# A minibinder against 5-formyltetrahydrofolate cyclo-ligase

The starting design is a 65-residue minibinder that lays a strand alongside a strand of its target, 5-formyltetrahydrofolate cyclo-ligase from Sphingobacterium.

Target sequence: MKSKKDLRQEFKTKRCQLSEEEEHMLNQKLQMQFRGIDLSLIRYLHVFLPITKYHEPNTYPMIEYLKEAFPQMMLVVSRSNFEDCSMQHYILDQHTVFEINRWGIPEPVAGLEVAPSEIDFILVPLLAFDSNGHRVGYGKGFYDRFFALCRPDVQRVGLSFFDPVENIADENEHDVRLTKAITPERIYHFD

Starting design: MKLSELRKKAQKYAEEKAKEGKKLRLYTVSAGKEELVLLGPENDEEFKRLLKELKKVFAEEVKRR

Computed backbone of the complex, before any changes:
Amino acid sequence: MKSKKDLRQEFKTKRCQLSEEEEHMLNQKLQMQFRGIDLSLIRYLHVFLPITKYHEPNTYPMIEYLKEAFPQMMLVVSRSNFEDCSMQHYILDQHTVFEINRWGIPEPVAGLEVAPSEIDFILVPLLAFDSNGHRVGYGKGFYDRFFALCRPDVQRVGLSFFDPVENIADENEHDVRLTKAITPERIYHFD
Amino acid sequence: MKLSELRKKAQKYAEEKAKEGKKLRLYTVSAGKEELVLLGPENDEEFKRLLKELKKVFAEEVKRR
Repeated sequence: MKSKKDLRQEFKTKRCQLSEEEEHMLNQKLQMQFRGIDLSLIRYLHVFLPITKYHEPNTYPMIEYLKEAFPQMMLVVSRSNFEDCSMQHYILDQHTVFEINRWGIPEPVAGLEVAPSEIDFILVPLLAFDSNGHRVGYGKGFYDRFFALCRPDVQRVGLSFFDPVENIADENEHDVRLTKAITPERIYHFD
Repeated sequence: MKLSELRKKAQKYAEEKAKEGKKLRLYTVSAGKEELVLLGPENDEEFKRLLKELKKVFAEEVKRR
């Protein structure tokens, strides 16, 4: 079994080793799997905007699909506060104002704010996950803090180019597990 | 130019403008019932031209489906 630290290094390397063609194919497969999720009861869906230099899953095709198939759904995006690892959430629409932060990442800076308690479904960025729904993030705790503010029944859905590992050695009993994870080949359900 | 290449060109342009201090907004480009979304600068003539070109190429691709 590997620690979160070991897994972060391993999976950052695996992402960087993907060719542009491989990454494109994996993103297409992720999109196909995402279309298989029943979203009929979801009113507020939180989505991350991909950080291209970190080779994150491309969520723009998912946003496009959601706007077409679920035009009444409210899409939510967030800005990160690195001083306290909190997040501020905004509706994603034509009125939302974005800036690129000092790391080159687009973040919302103005718009209609959303409380975490209003969110029904979260697409979760991660580097790795295991067979029990535990995840490895970038190590800053943004999503753990975010989940603590959400309703207990929020769907927490990871996106990964890669299959789960068997177990993460150093999981904390208080860490919030994913409810689902999407890979190019299948959707995993945890409980 | 392919749709994917034109999308990358538009995204790169938007990133350059944001680094210059311009605010970005969400834009939607429609062809029939299909839509694309992207971030771009407000009130920028070059970006408006890129959007028009993107719409044209997108519409052509949608017709081929």

On the binder's first strand, Leu24 forms a backbone hydrogen bond with the target's Phe98, Lys23 makes a salt bridge with the target's Glu99, and Leu26 rests against the target's Leu92 and Asp93. On the second strand, Leu39 meets the target's Phe98 and Pro106, while Val37 sits on a target helix at Ile63, Glu64 and Lys67. The binder's first helix adds salt bridges and a contact with the target's Ile100.

All structures and outcomes here come from computer predictions, and none has been measured. Each candidate is made from the working design, the best so far, and is compared with it.

## The patch around the target's Leu92 and Phe98

What happens when the binder takes L26F and L39T together?

The pair is predicted to be severely damaging. Leu26 originally touches the target's Leu92 and Asp93, and Leu39 its Phe98 and Pro106, but the candidate has no reliable placement on the target. Phenylalanine adds bulk, while threonine is shorter and more polar than leucine. Either could spoil the fit, and their effects cannot be separated.

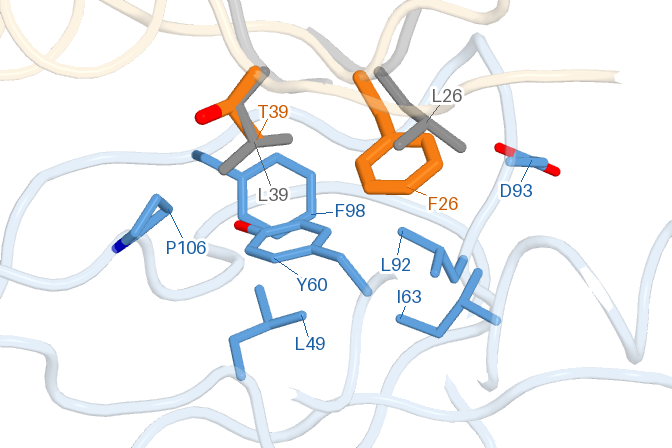
L26F and L39T near the target's Leu92, Asp93, Phe98 and Pro106, with old side chains in gray, new ones in orange and target residues in blue. Throughout, dashed lines are the polar contacts of just the one model drawn; a bond that most other predictions lack is treated as absent in the text.

How does L24F fare on the first strand?

It is favored by the calculation and becomes the working design. Phe24 keeps the backbone hydrogen bond and packing with the target's Phe98 and also reaches its Ile100, while the binder's Leu26 loses touch with the target's Asp93. A broad, flat ring may fit this nonpolar surface better than leucine's branched tip.

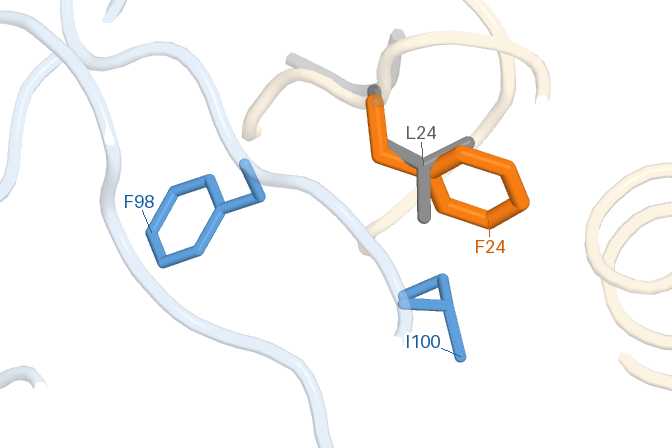
L24F beside the target's Phe98 and Ile100.

What does L39W do on the second strand?

This candidate is a far poorer predicted binder. Where Leu39 lies against the target's Phe98 and Pro106, tryptophan leaves the complex without a dependable arrangement. It is also hydrophobic, so the likely difficulty is the size and shape of its double ring.

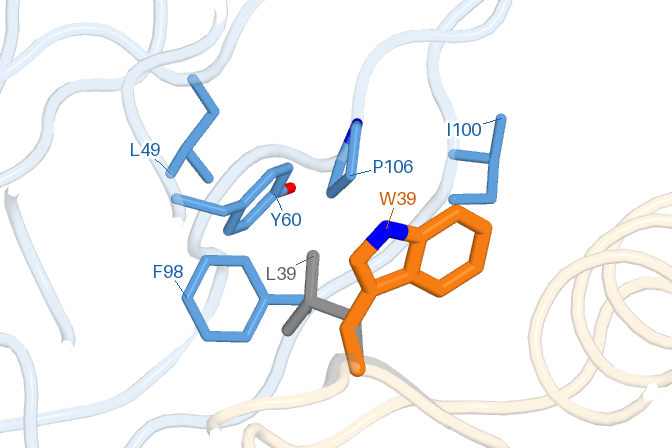
L39W near the target's Phe98 and Pro106.

And L26V, on its own?

The calculation disfavors it. Val26 retains the contact with the target's Leu92 and adds its Phe98, so the contacts alone do not explain the decline. Valine is shorter and branches next to the backbone, and may fill the space less well.

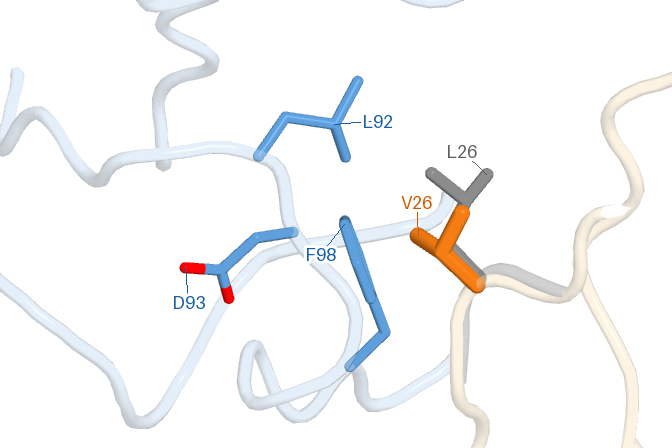
L26V with the target's Leu92, Asp93 and Phe98.

## The target's charged residues and helix

What follows from combining K23D and E35V?

The combination is strongly disfavored. The binder's Asp23 still touches the target's Val97, but it replaces lysine's salt bridge to the target's Glu99 with a close approach of like charges. At binder position 35, the salt bridge to the target's Lys67 gives way to packing and a backbone hydrogen bond with its Glu68. The binder's Lys8 also loses its salt bridge to the target's Glu20. Repulsion at Glu99 is a plausible cause, though neither replacement is tested alone.

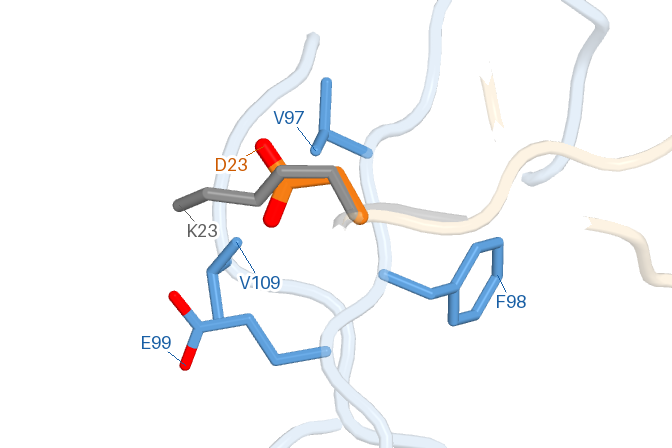
K23D beside the target's Val97 and Glu99.

How does the design respond to V37A?

It becomes a much poorer predicted binder. Ala37 preserves the backbone hydrogen bond to the target's Glu64 but gives up valine's packing against Ile63, Glu64 and Lys67 on that helix. The hydrogen bond is apparently not enough. Even charged residues have nonpolar stems, and valine seems to use them, together with the isoleucine, as a seat.

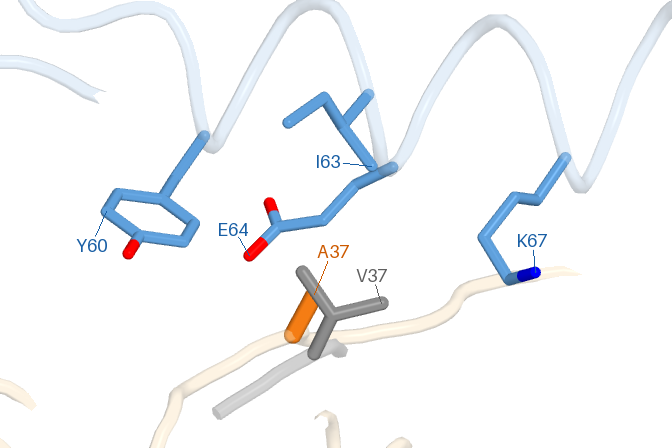
V37A facing the target's Ile63, Glu64 and Lys67.

What comes of E35R with L54I?

The pair is predicted to be advantageous, and both replacements enter the working design. The binder's Arg35 gives up glutamate's salt bridge to the target's Lys67, instead lying against its Lys67 and Glu68 with a backbone hydrogen bond to the latter. A long, positive side chain may suit a helix carrying Glu64 and Glu68. Position 54, in the binder's second helix, has no lasting target contact before or after, but it could act through the fold, so the credit stays with the pair.

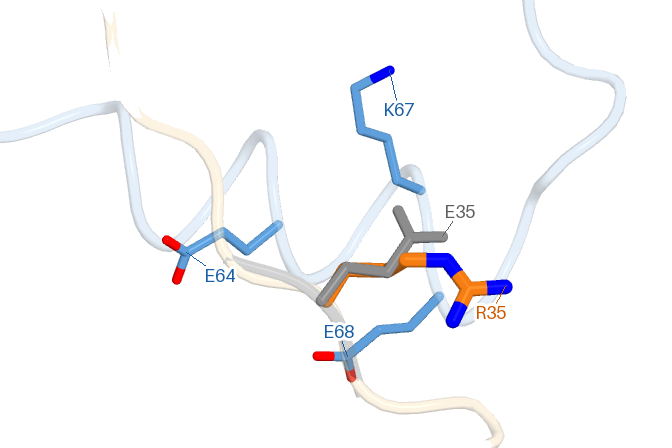
E35R alongside the target's Glu64, Lys67 and Glu68.

## The paired strands and their surroundings

Where do R25E and L39M leave the design?

They leave it a far poorer predicted binder, with no trustworthy position on the target. In the working design, Arg25 donates a hydrogen bond to the backbone of the target's Gln94 and leans on its Val97, while Leu39 covers its Phe98 and Pro106. Glutamate's side chain cannot normally donate that bond, and methionine is more flexible than leucine. Either change, or both, could be responsible.

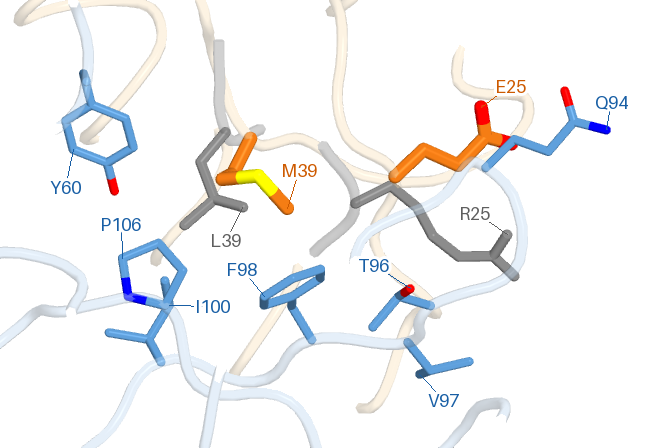
L39M and R25E near the target's Gln94, Val97, Phe98 and Pro106.

What is the effect of F24L together with L26M?

The calculation disfavors this candidate by a wide margin. The binder's Leu24 keeps the backbone bond to the target's Phe98 and still touches its Phe98 and Ile100, while Met26 meets the target's Leu92 as leucine does. With the same partners throughout, the contacts offer no explanation.

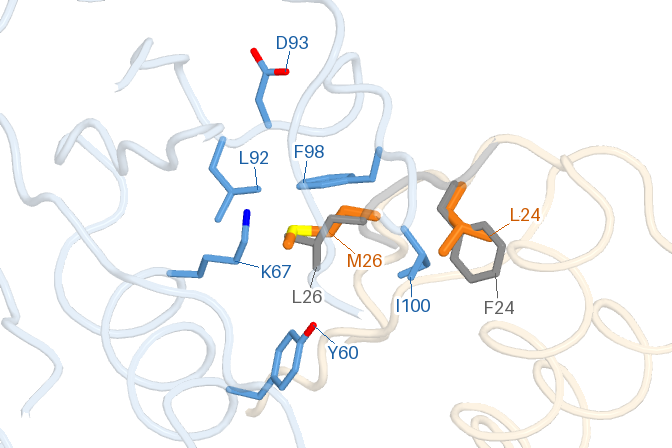
F24L and L26M with the target's Leu92, Phe98 and Ile100.

What about F24L alone?

It is predicted to be damaging, though less so than the pair, which suggests that Met26 carries a cost of its own. The binder's Leu24 again has the same partners as phenylalanine, so the ring's advantage probably lies in how it fits them. Elsewhere, the binder's Arg25 loses its bond to the target's Gln94, while Leu26 gains contact with the target's Asp93 and Arg35 with its Glu64. Phe24 stays.

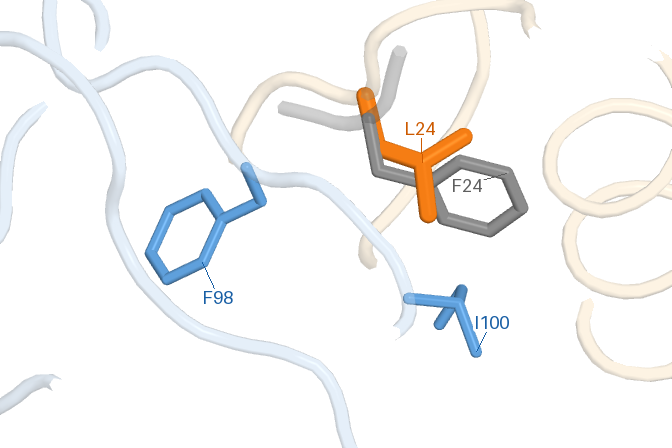
F24L against the target's Phe98 and Ile100.

## The ends and faces of the binder's strands

How does K22E play out near the start of the first strand?

It gives a better predicted binder and joins the working design. Lys22 only grazes the target's Phe98, whereas Glu22 and the neighboring Gly21 both form backbone hydrogen bonds with the target's Ile100. The binder's Glu20 now settles against the target's Asn101 and Arg102, although Phe24 loses its packing on the target's Phe98. Since the new bonds belong to the backbone, glutamate probably acts indirectly, favoring a local shape that extends the strand pairing.

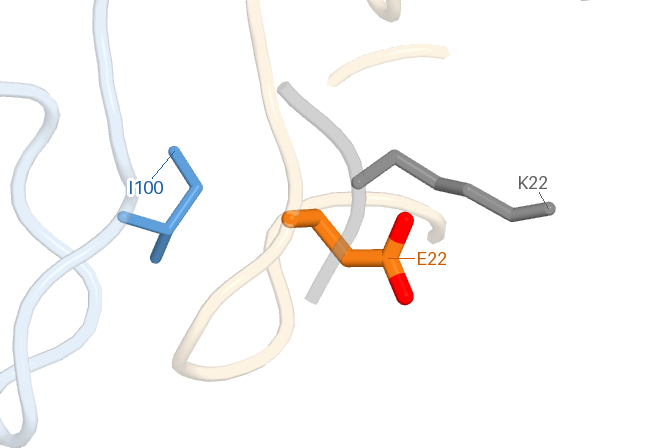
K22E next to the target's Ile100.

What does the calculation make of E34D?

The replacement is predicted to be tolerated, with essentially no change, and the working design keeps Glu34. Either acid at this second-strand position lies near the target's Glu68, so shortening the side chain leaves the like charges close together.

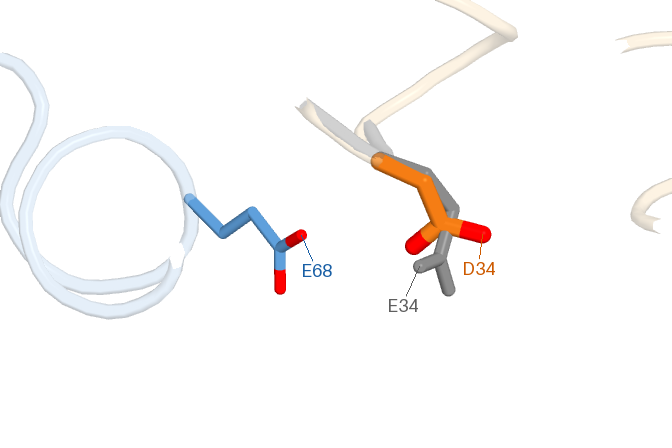
E34D near the target's Glu68.

What happens with E22V and L26K?

Together they are predicted to be highly damaging, and the binder adopts a different pose. Val22 has no stable target contact in place of glutamate's backbone bond to the target's Ile100. Lys26 leaves the target's Leu92 and merely brushes its Gln88 and Tyr90. A charge is likely ill suited to a nonpolar contact, but the shift cannot be pinned on either replacement.

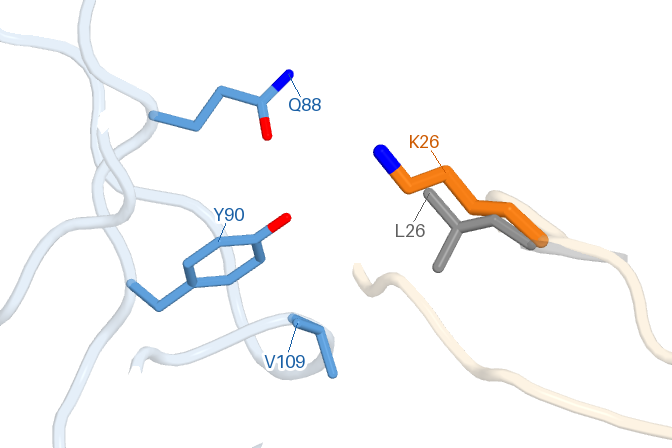
L26K near the target's Gln88 and Tyr90, with the old binder laid onto the new pose.

How do F24W and L26V perform as a pair?

They are heavily disfavored. The binder's Trp24 keeps the backbone bond to the target's Phe98 and touches its Ile100 and Pro106, but Val26 only skims the target's Leu92, Asp93 and Phe98. The binder's Arg25 loses its bond to the target's Gln94, and Arg35 its packing on the target helix. L26V is unfavorable alone in an earlier design, so tryptophan's share is uncertain, though its bulk may disturb the neighboring contacts.

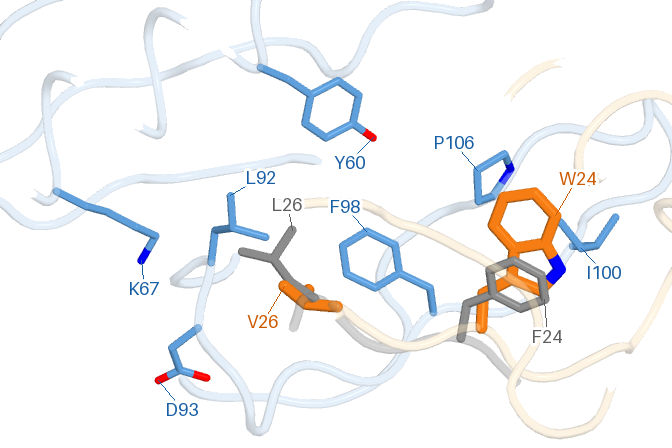
F24W and L26V among the target's Leu92, Phe98, Ile100 and Pro106.

What is the result of E22D?

The candidate is a poorer predicted binder. Both Asp22 and Gly21 of the binder lack the backbone bonds to the target's Ile100, and the binder's Glu20 leaves the target's Asn101 and Arg102. Phe24 regains its packing on the target's Phe98. Negative charge alone therefore seems insufficient, and aspartate's lower preference for strand geometry may matter.

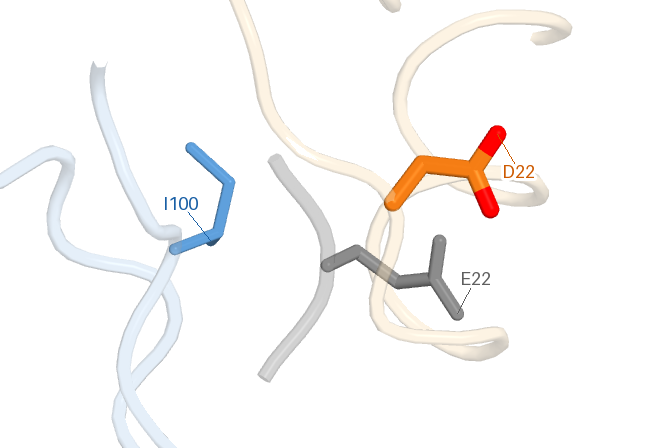
E22D by the target's Ile100.

How does G21S affect the design?

It is disfavored by the calculation. The binder's Ser21 makes no lasting target contact, and Glu22 also loses its backbone bond to the target's Ile100. Again the binder's Glu20 leaves the target's Asn101 and Arg102, while Phe24 returns to the target's Phe98. Glycine can adopt backbone angles that are costly for other residues, and the extended pairing may depend on that freedom.

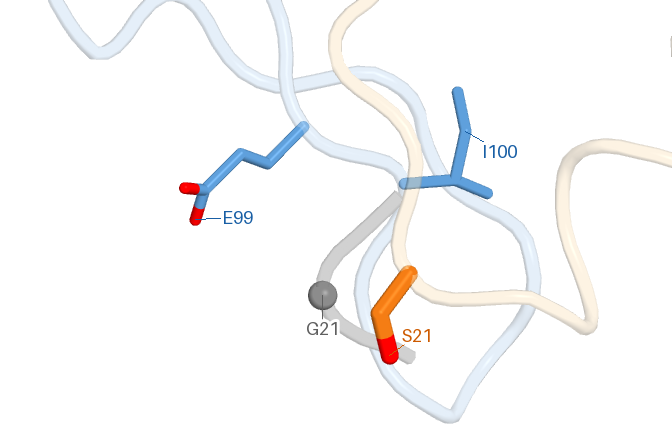
G21S near the target's Glu99 and Ile100.

## The whole interface

The best design overall carries K22E, L24F, E35R and L54I. It is a far better predicted binder than the start, and its interface is modelled with confidence.

Final design: MKLSELRKKAQKYAEEKAKEGEKFRLYTVSAGKERLVLLGPENDEEFKRLLKEIKKVFAEEVKRR

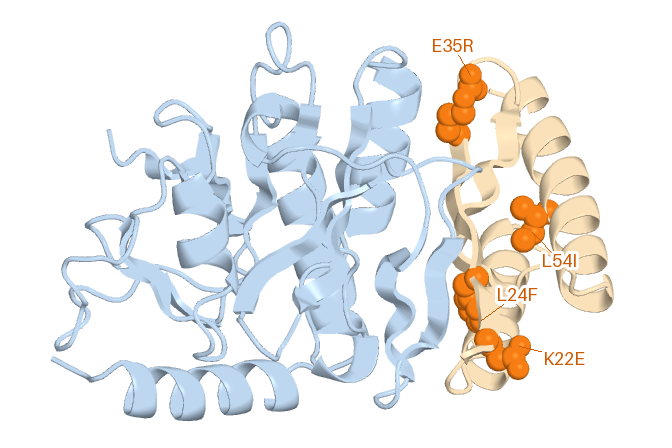
The final complex, with the target in pale blue, the binder in pale orange and the side chains that differ from the start as orange spheres.

The predictions favor a binder strand that pairs with the target's backbone at Phe98 and Ile100. Gly21 and Glu22 in the binder support that pairing, whereas serine at 21 or aspartate at 22 shortens it. Phenylalanine is preferred to leucine at binder position 24, against the target's Ile100.

Around the strand, the calculation favors medium-sized hydrophobic side chains: Leu26 on the target's Leu92, Leu39 on its Phe98 and Pro106, and Val37 on its helix. Valine at 26, alanine at 37 and tryptophan at 39 are each disfavored alone. Every candidate that alters either leucine fares worse, though many carry a second replacement.

The evidence on charge comes mostly from paired replacements and is less certain. It favors Lys23 opposite the target's Glu99, Arg25 reaching the backbone of its Gln94, and Arg35 along its Lys67 and Glu68, and it suggests avoiding acidic side chains at binder positions 23 and 25.